Interviewer: What surface of the target does the binder cover?

Designer: The target is a VOC domain-containing protein, and the binder, a 68-residue helical minibinder, lies across several of its strands and the neighbouring loops. Nothing here is measured: structures and outcomes alike are computed predictions.

Interviewer: The target sequence is MSSSTPKFLSVAPVFSTTDLDRWLNHYKALGFAIRHHGDIYGFATRENVSIHVLVNANHDPLTTAGCAYIYVDDAKALHQAWSAVETGRNVAPVDTDYGLCEGAHLDPDNNLIRYGSRLDVVPEKQ

The starting binder, our first reference, is MSREELIEEIEDFIRDYFKRRGNGHPSTAAVYDFWATLREANPGLSSMSFEEFLRLFNRVFDRLAREQ

Folding the sequences together gives this model.
Amino acid sequence: MSSSTPKFLSVAPVFSTTDLDRWLNHYKALGFAIRHHGDIYGFATRENVSIHVLVNANHDPLTTAGCAYIYVDDAKALHQAWSAVETGRNVAPVDTDYGLCEGAHLDPDNNLIRYGSRLDVVPEKQ
Amino acid sequence: MSREELIEEIEDFIRDYFKRRGNGHPSTAAVYDFWATLREANPGLSSMSFEEFLRLFNRVFDRLAREQ
């Protein structure tokens, strides 16, 4: 029997909200599968990405909003899909000098999802 | 928008934040939201990454926090 070092399996950022159902319905509209756990905790899952949420009556969008970075296969396509959803705010992807095309989404509680996909190889410019 | 105008916008944001909150640093999400809003209003900022903006923001923040 071989012993093994404990393995990390996944990570899930925990965001804050003042309204659990509003948060969950927003993420359902973004294409996540949602689930409650009691009345103060929830889950939003899509592929291998999971985001949790905790109800916090003292949540302040300017101070306690969370931030996560999600690598995706196509940031521009995600922006188009998420721009069709009427809630939250979307920041169009831009090409960066560190090899990623990056956009962002702010949910109704001002939690930030940054996301990026690898840039395709492009011809060099003068 | 000139660098001086950008710094003034950042100063205004931070002074307003101190007035409403009184201490601490805004969340990363709040600073990101501010940057994205400035970028929408000022297309010339589209070449500045969030990380570049955050470095400038924090320099101004540290200066103003010492003046409080």
């Amino acid at each position: 029997m071989s012993s093994s070092t404990p393995k990390f399996l996944s990570v899930a950022p925990v965001f804050s909200t003042t309204d659990l159902d509003r948060w969950l319905n927003h993420y359902k509209a973004l294409g996540f599968a949602i689930r409650h756990h009691g009345d103060i905790y929830g889950f939003a899952t899509r592929e291998n990405v999971s985001i949790h949420v905790l109800v916090n009556a003292n949540h302040d969008p300017l101070t306690t909003a969370g931030c996560a970075y999600i690598y995706v296969d196509d940031a521009k396509a995600l922006h188009q899909a998420w721009s069709a959803v009427e809630t939250g705010r979307n920041v169009a992807p831009v090409d960066t000098d560190y090899g990623l095309c990056e956009g962002a989404h702010l949910d109704p509680d001002n939690n930030l999802i940054r996301y990026g996909s690898r840039l395709d190889v492009v011809p060099e410019k003068q | 928008m000139s660098r001086e105008e950008l710094i003034e916008e950042i100063e205004d944001f931070i002074r307003d934040y101190f007035k409403r909150r009184g201490n601490g640093h805004p969340s990363t999400a709040a600073v990101y939201d501010f940057w994205a809003t400035l970028r929408e209003a000022n297309p010339g900022l589209s070449s500045m990454s969030f990380e570049e903006f955050l470095r400038l923001f924090n320099r101004v923040f540290d200066r103003l926090a010492r003046e409080q």

Is predicted binding enhanced by the Y17F, E51R mutant?

Designer: Yes, enhanced, and it becomes the reference. In binder helix 1, F17 lacks the hydroxyl and keeps the target's T63 but leaves L62. In helix 3, position 51 trades a salt bridge with target R114 for contact with Y98. Neither mutation can take the credit alone.

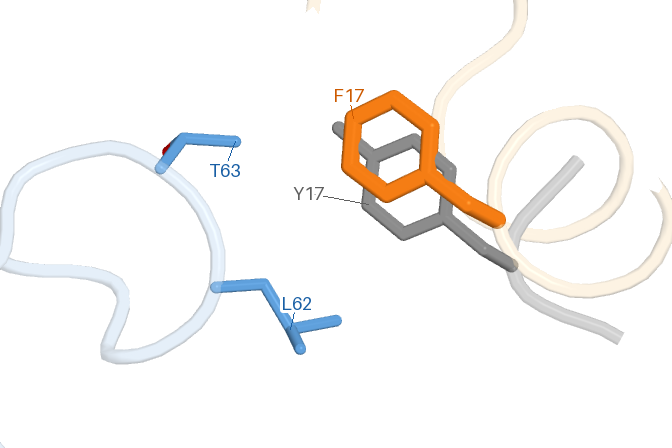
Y17F beside target L62 and T63, with the old side chain gray, the new one orange and target residues blue. These views use one predicted model apiece and draw its polar contacts as dashes; the text follows the consensus of the predictions, so the two can differ.

Interviewer: Say whether Y32M, in helix 2, raises predicted binding.

Designer: It does, so it is carried forward. Methionine touches the same target residues as tyrosine, V91, A104, L112 and R114, while binder A29 gains contact with target N110. A flexible, nonpolar chain probably fits this largely hydrophobic patch more snugly.

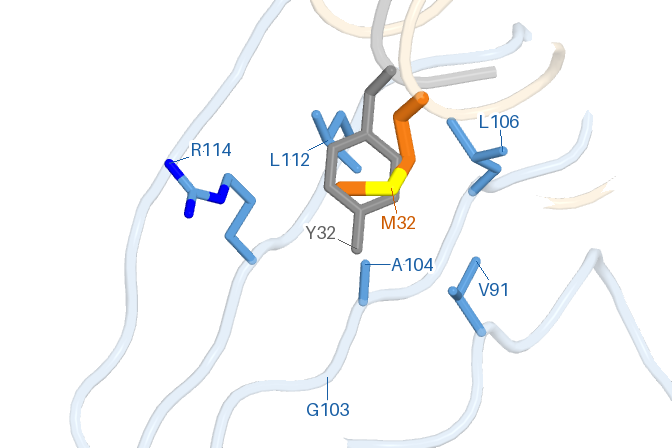
Y32M among target V91, A104, L112 and R114.

Interviewer: Does F17L with S27L make the binder bind better?

Designer: No, it is predicted to bind far worse. L17 loses the target's T63. In the loop before helix 2, L27 touches target L62, T63 and A65 but gives up both hydrogen bonds to L62. Binder A29, A30 and A36 also lose contacts, suggesting that helix 2 shifts.

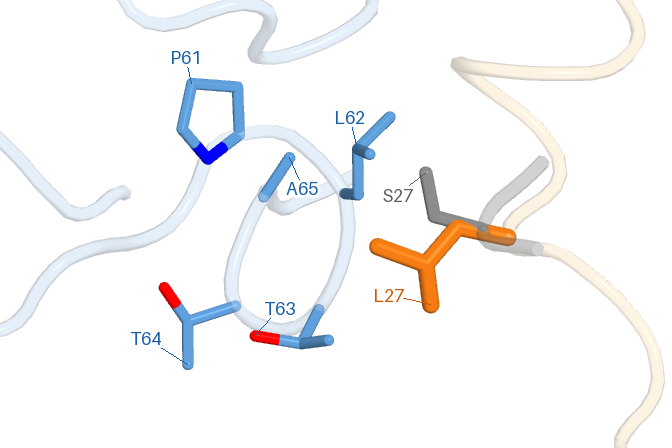
S27L beside target L62, T63 and A65.

Interviewer: Does M32D with D33N leave binding unchanged?

Designer: No, predicted binding drops sharply, and the binder finds no reliable placement. In the reference, D33 forms a salt bridge and a backbone hydrogen bond with target R89 and touches L106. Asparagine removes that charge, while D32 brings a charge to the hydrophobic patch, which is probably costly.

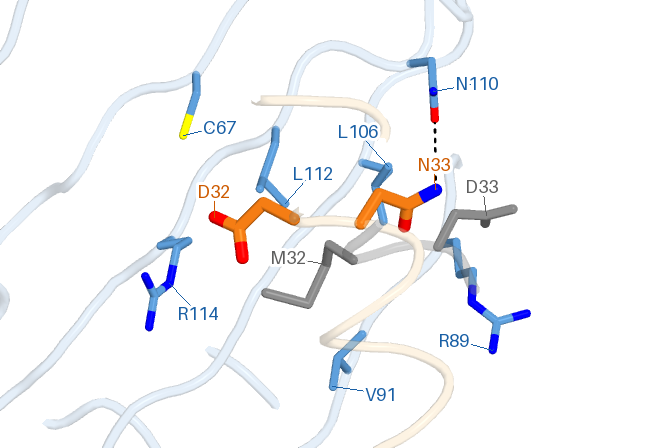
M32D and D33N near target R89, V91, L106 and L112.

Interviewer: Does M32F with R51G confer improved recognition of the target?

Designer: No, predicted recognition worsens greatly. F32 misses the target's V91, and G51 loses Y98. Helix 2 also loses its N110 contact and backbone hydrogen bonds involving target R89 and A92. A rigid ring may fit poorly, or glycine may loosen helix 3.

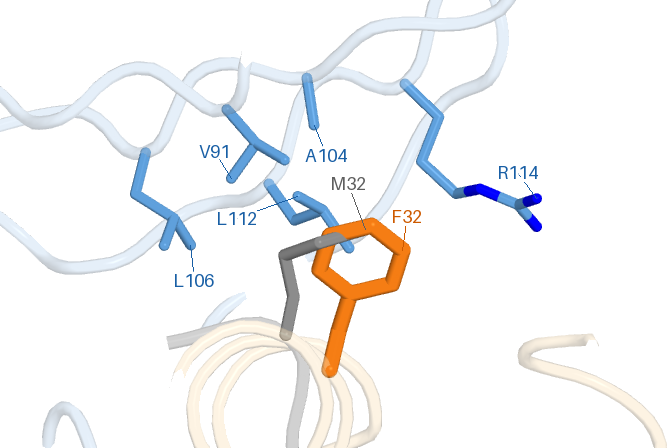
M32F near target V91, A104, L112 and R114.

Interviewer: Is binding enhanced by A29L with D33W?

Designer: No, greatly diminished in the prediction, with no dependable docking. Binder A29 sits against target N110, and D33 against R89 and L106. Enlarging both plausibly crowds helix 2 off the surface, and tryptophan cannot replace the salt bridge.

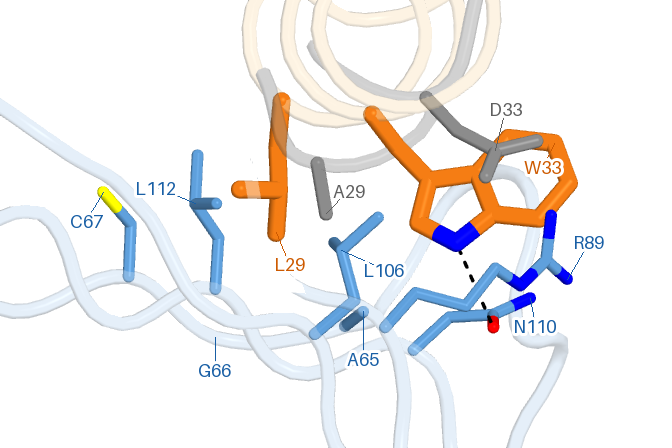
A29L and D33W near target R89, L106 and N110.

Interviewer: Say whether T28E, early in helix 2, raises binding.

Designer: It does in the model, and this mutant is the new reference. Glutamate keeps threonine's contact with target L112 and adds a salt bridge to R114. Its length and negative charge seem well matched to that arginine.

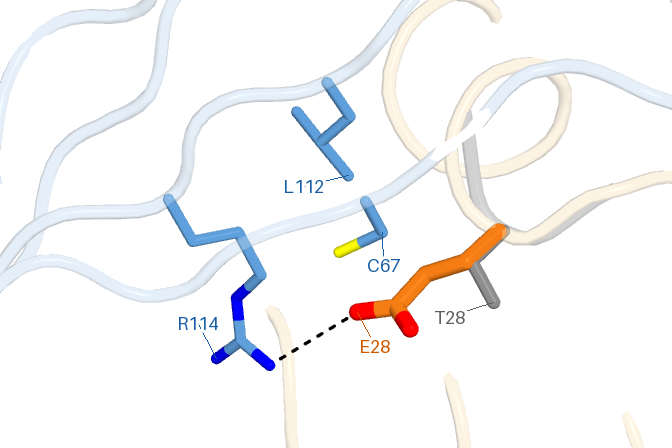
T28E beside target L112 and R114.

Interviewer: Does R21W, in helix 1, make it bind better?

Designer: No, predicted binding is far worse. Arginine pairs with the target's D60 and leans on L62. Tryptophan touches L62 and T63 but forfeits the salt bridge, and added bulk apparently cannot substitute for charge.

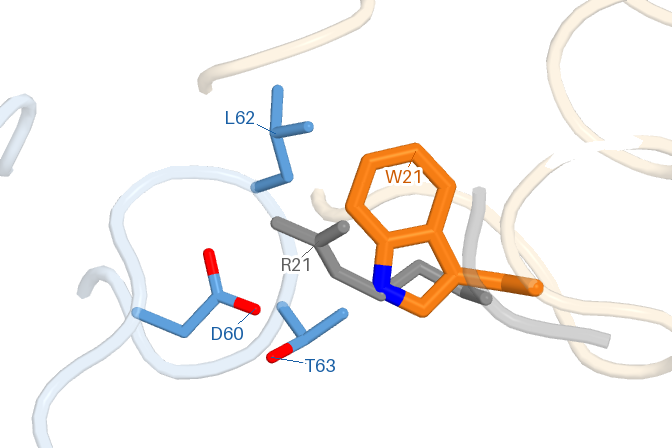
R21W beside target D60, L62 and T63.

Interviewer: Does D33A leave binding unchanged?

Designer: No, predicted binding goes down. Alanine retains the backbone hydrogen bond to target R89 but loses the salt bridge and the L106 contact, so the side chain itself appears to contribute.

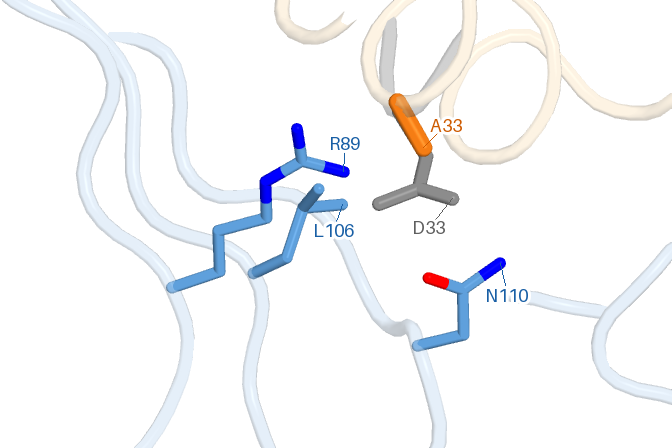
D33A near target R89, L106 and N110.

Interviewer: Does S49K with F50E improve recognition?

Designer: No, modelled recognition is much poorer, and the binder's position becomes uncertain. Its loop residue S49 only grazes target V94, T96 and Y98, while F50, in helix 3, rests against R114. Glutamate might seem a natural partner for arginine, but losing the ring may matter more. Lysine could also contribute.

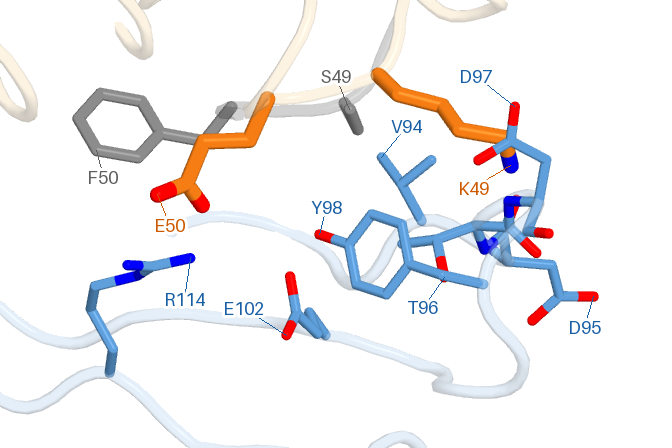
S49K and F50E, laid onto the earlier design's pose, near target V94, T96, Y98 and R114.

Interviewer: Is binding enhanced by R39H with F50A?

Designer: No, predicted binding is severely diminished, again without a trustworthy placement. R39, in helix 2, normally hydrogen-bonds to the backbone of target A92, which the shorter histidine may not reach. Alanine removes the ring that lies against R114. Either loss could be responsible.

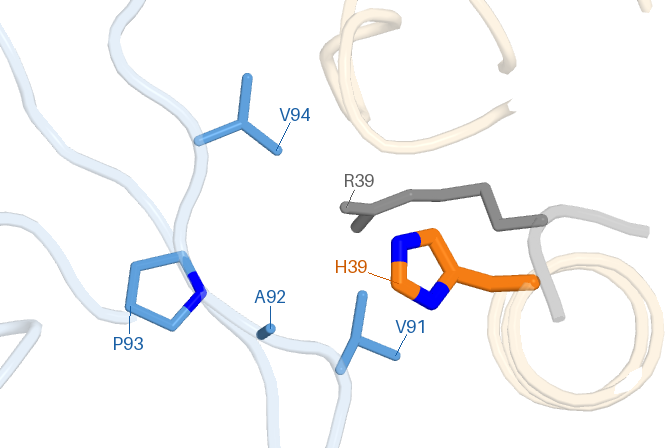
R39H near target V91, A92 and P93.

Interviewer: Say whether S27D with E28D raises binding.

Designer: It doesn't; it lowers predicted binding greatly. D27 keeps the backbone pairing with target L62 and hydrogen-bonds to the backbones of T63 and A65. D28, however, loses the R114 salt bridge and scarcely reaches L112, presumably because it is too short. Binder F17 and A36 lose their contacts too.

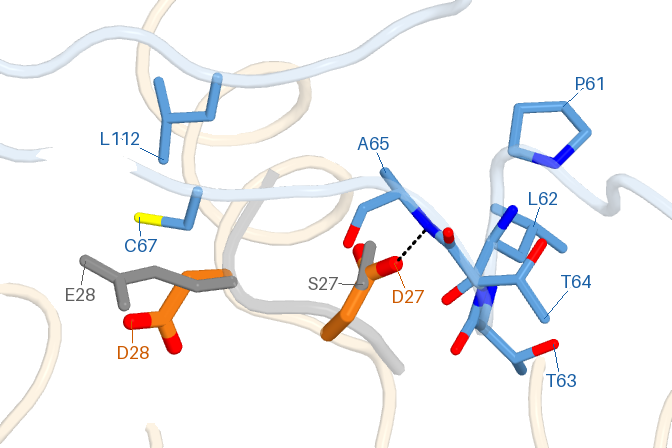
S27D and E28D near target L62, T63, A65 and L112.

Interviewer: Does A36Q, in helix 2, make it bind better?

Designer: No, it is expected to bind much worse. Alanine sits against target V91, and glutamine touches both V91 and R89. That extra contact doesn't explain the drop, though a long polar chain may be cramped here.

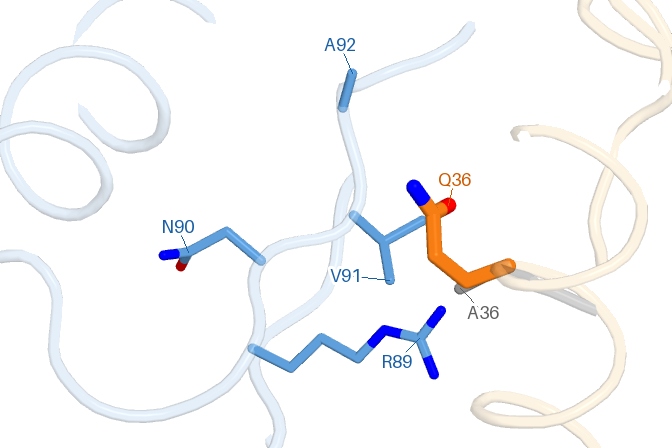
A36Q beside target R89 and V91.

Interviewer: Does S27A with W35Y leave binding unchanged?

Designer: No, predicted binding goes up, and both mutations join the reference. A27 gives up serine's side-chain hydrogen bond but keeps the backbone pairing with target L62 and the T63 contact. In helix 2, Y35 meets target V91, whereas tryptophan has no consistent partner. That may help, but neither mutation is isolated.

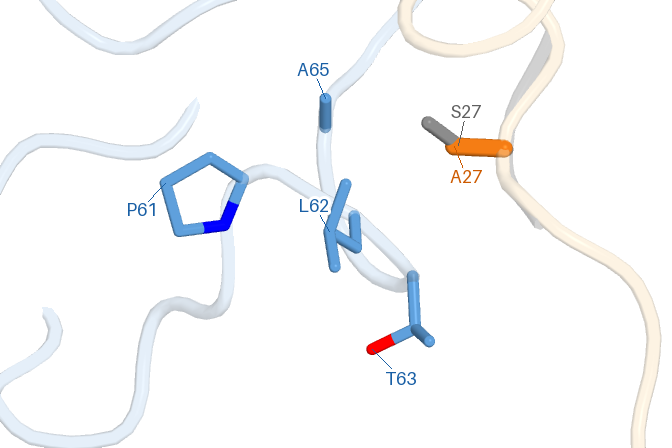
S27A beside target L62, T63 and A65.

Interviewer: Does R21P with E40Q improve recognition?

Designer: No, predicted recognition worsens. Proline, which suits helices poorly, loses the target's D60 and L62. Binder R20 picks up both, perhaps cushioning the loss. In helix 2, position 40 exchanges its salt bridge with target R89 for a hydrogen bond.

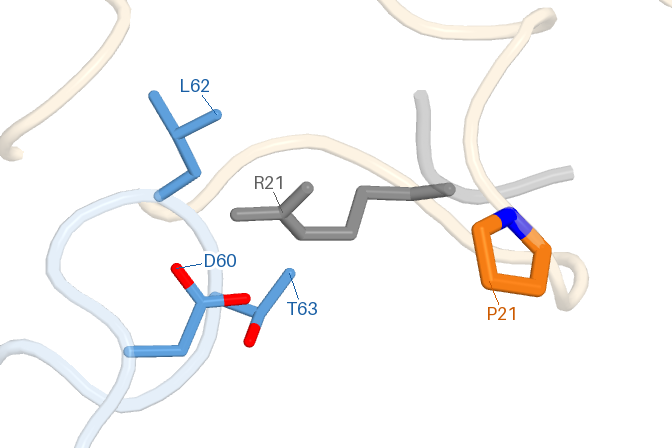
R21P near target D60, L62 and T63.

Interviewer: Is binding enhanced by the reversion R51E?

Designer: No, essentially unaltered in the prediction, so R51 stays. Both side chains touch target Y98, and charge seems unimportant here. That hints that Y17F drives the earlier gain, although the surrounding binder has since changed.

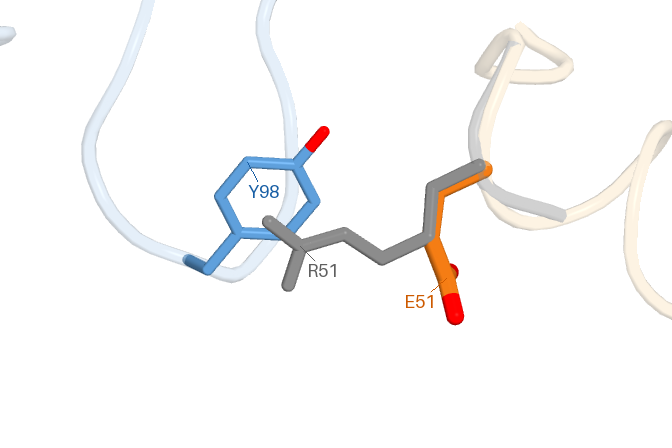
R51E beside target Y98.

Interviewer: Say whether T37I with F50L raises binding.

Designer: It doesn't; predicted binding falls steeply, with no well-defined complex. Isoleucine cannot make the hydrogen bond that T37, in helix 2, offers target R89, and leucine lacks a flat ring to lay against R114. Every replacement of F50 fares badly, but always alongside another mutation.

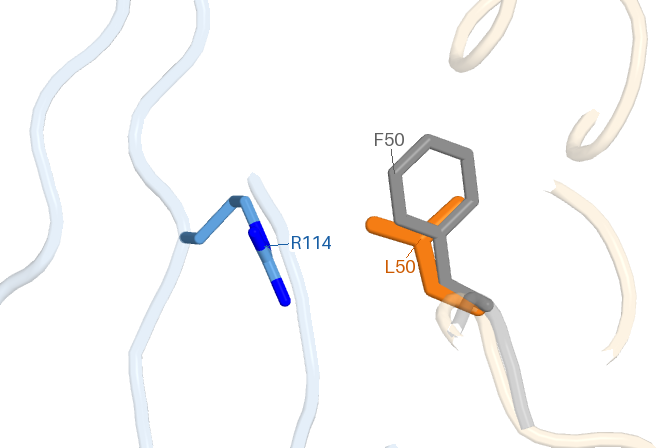
F50L near target R114.

Interviewer: Does R21K with D33N make it bind better?

Designer: No, predicted binding stays about the same, and the reference stands. Lysine preserves the salt bridge to target D60 and the L62 contact. N33 keeps L106 and the backbone bond, replacing its salt bridge with hydrogen bonds to target R89 and N110. This tolerance points to M32D as the likelier cause of that earlier collapse.

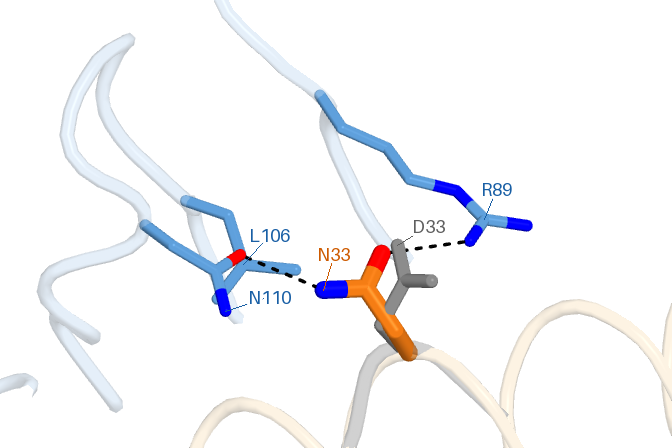
D33N beside target R89, L106 and N110.

Interviewer: Which design comes out best overall?

Designer: The one carrying Y17F, S27A, T28E, Y32M, W35Y and E51R. It is predicted to bind far better than the start, with a confidently modelled interface. Its sequence is MSREELIEEIEDFIRDFFKRRGNGHPAEAAVMDFYATLREANPGLSSMSFREFLRLFNRVFDRLAREQ

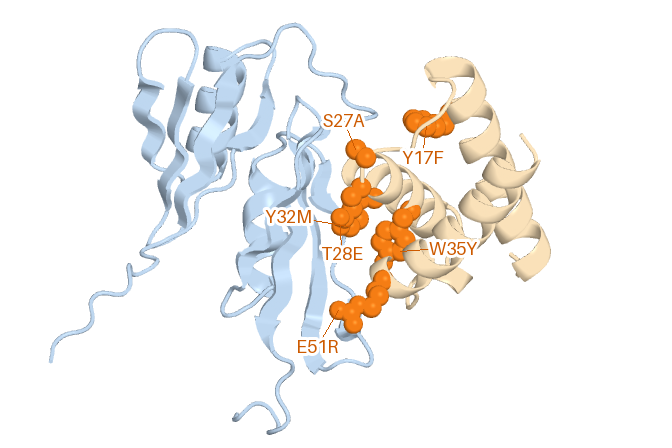
The final complex, with the target pale blue, the binder pale orange and side chains that differ from the start as orange spheres.

Interviewer: So what does this target want from a binder?

Designer: The predictions favor helix 2 lying close along the strands. It carries methionine at 32 for the target's V91, A104 and L112, glutamate at 28 for R114, and aspartate or asparagine at 33 for R89. Alanine suits 36, and probably 29. At the target's loop, they favor a positive side chain at binder position 21 for D60, and a small residue at 27 whose backbone pairs with L62.

With less certainty, because the mutations come in pairs, they favor keeping the binder's F17, Y35, T37, R39, E40 and F50, while position 51 accepts either charge. They argue against a negative charge or aromatic ring at 32, a shortened acid at 28, losing the charge at 21, and extra bulk where the binder sits closest to the target.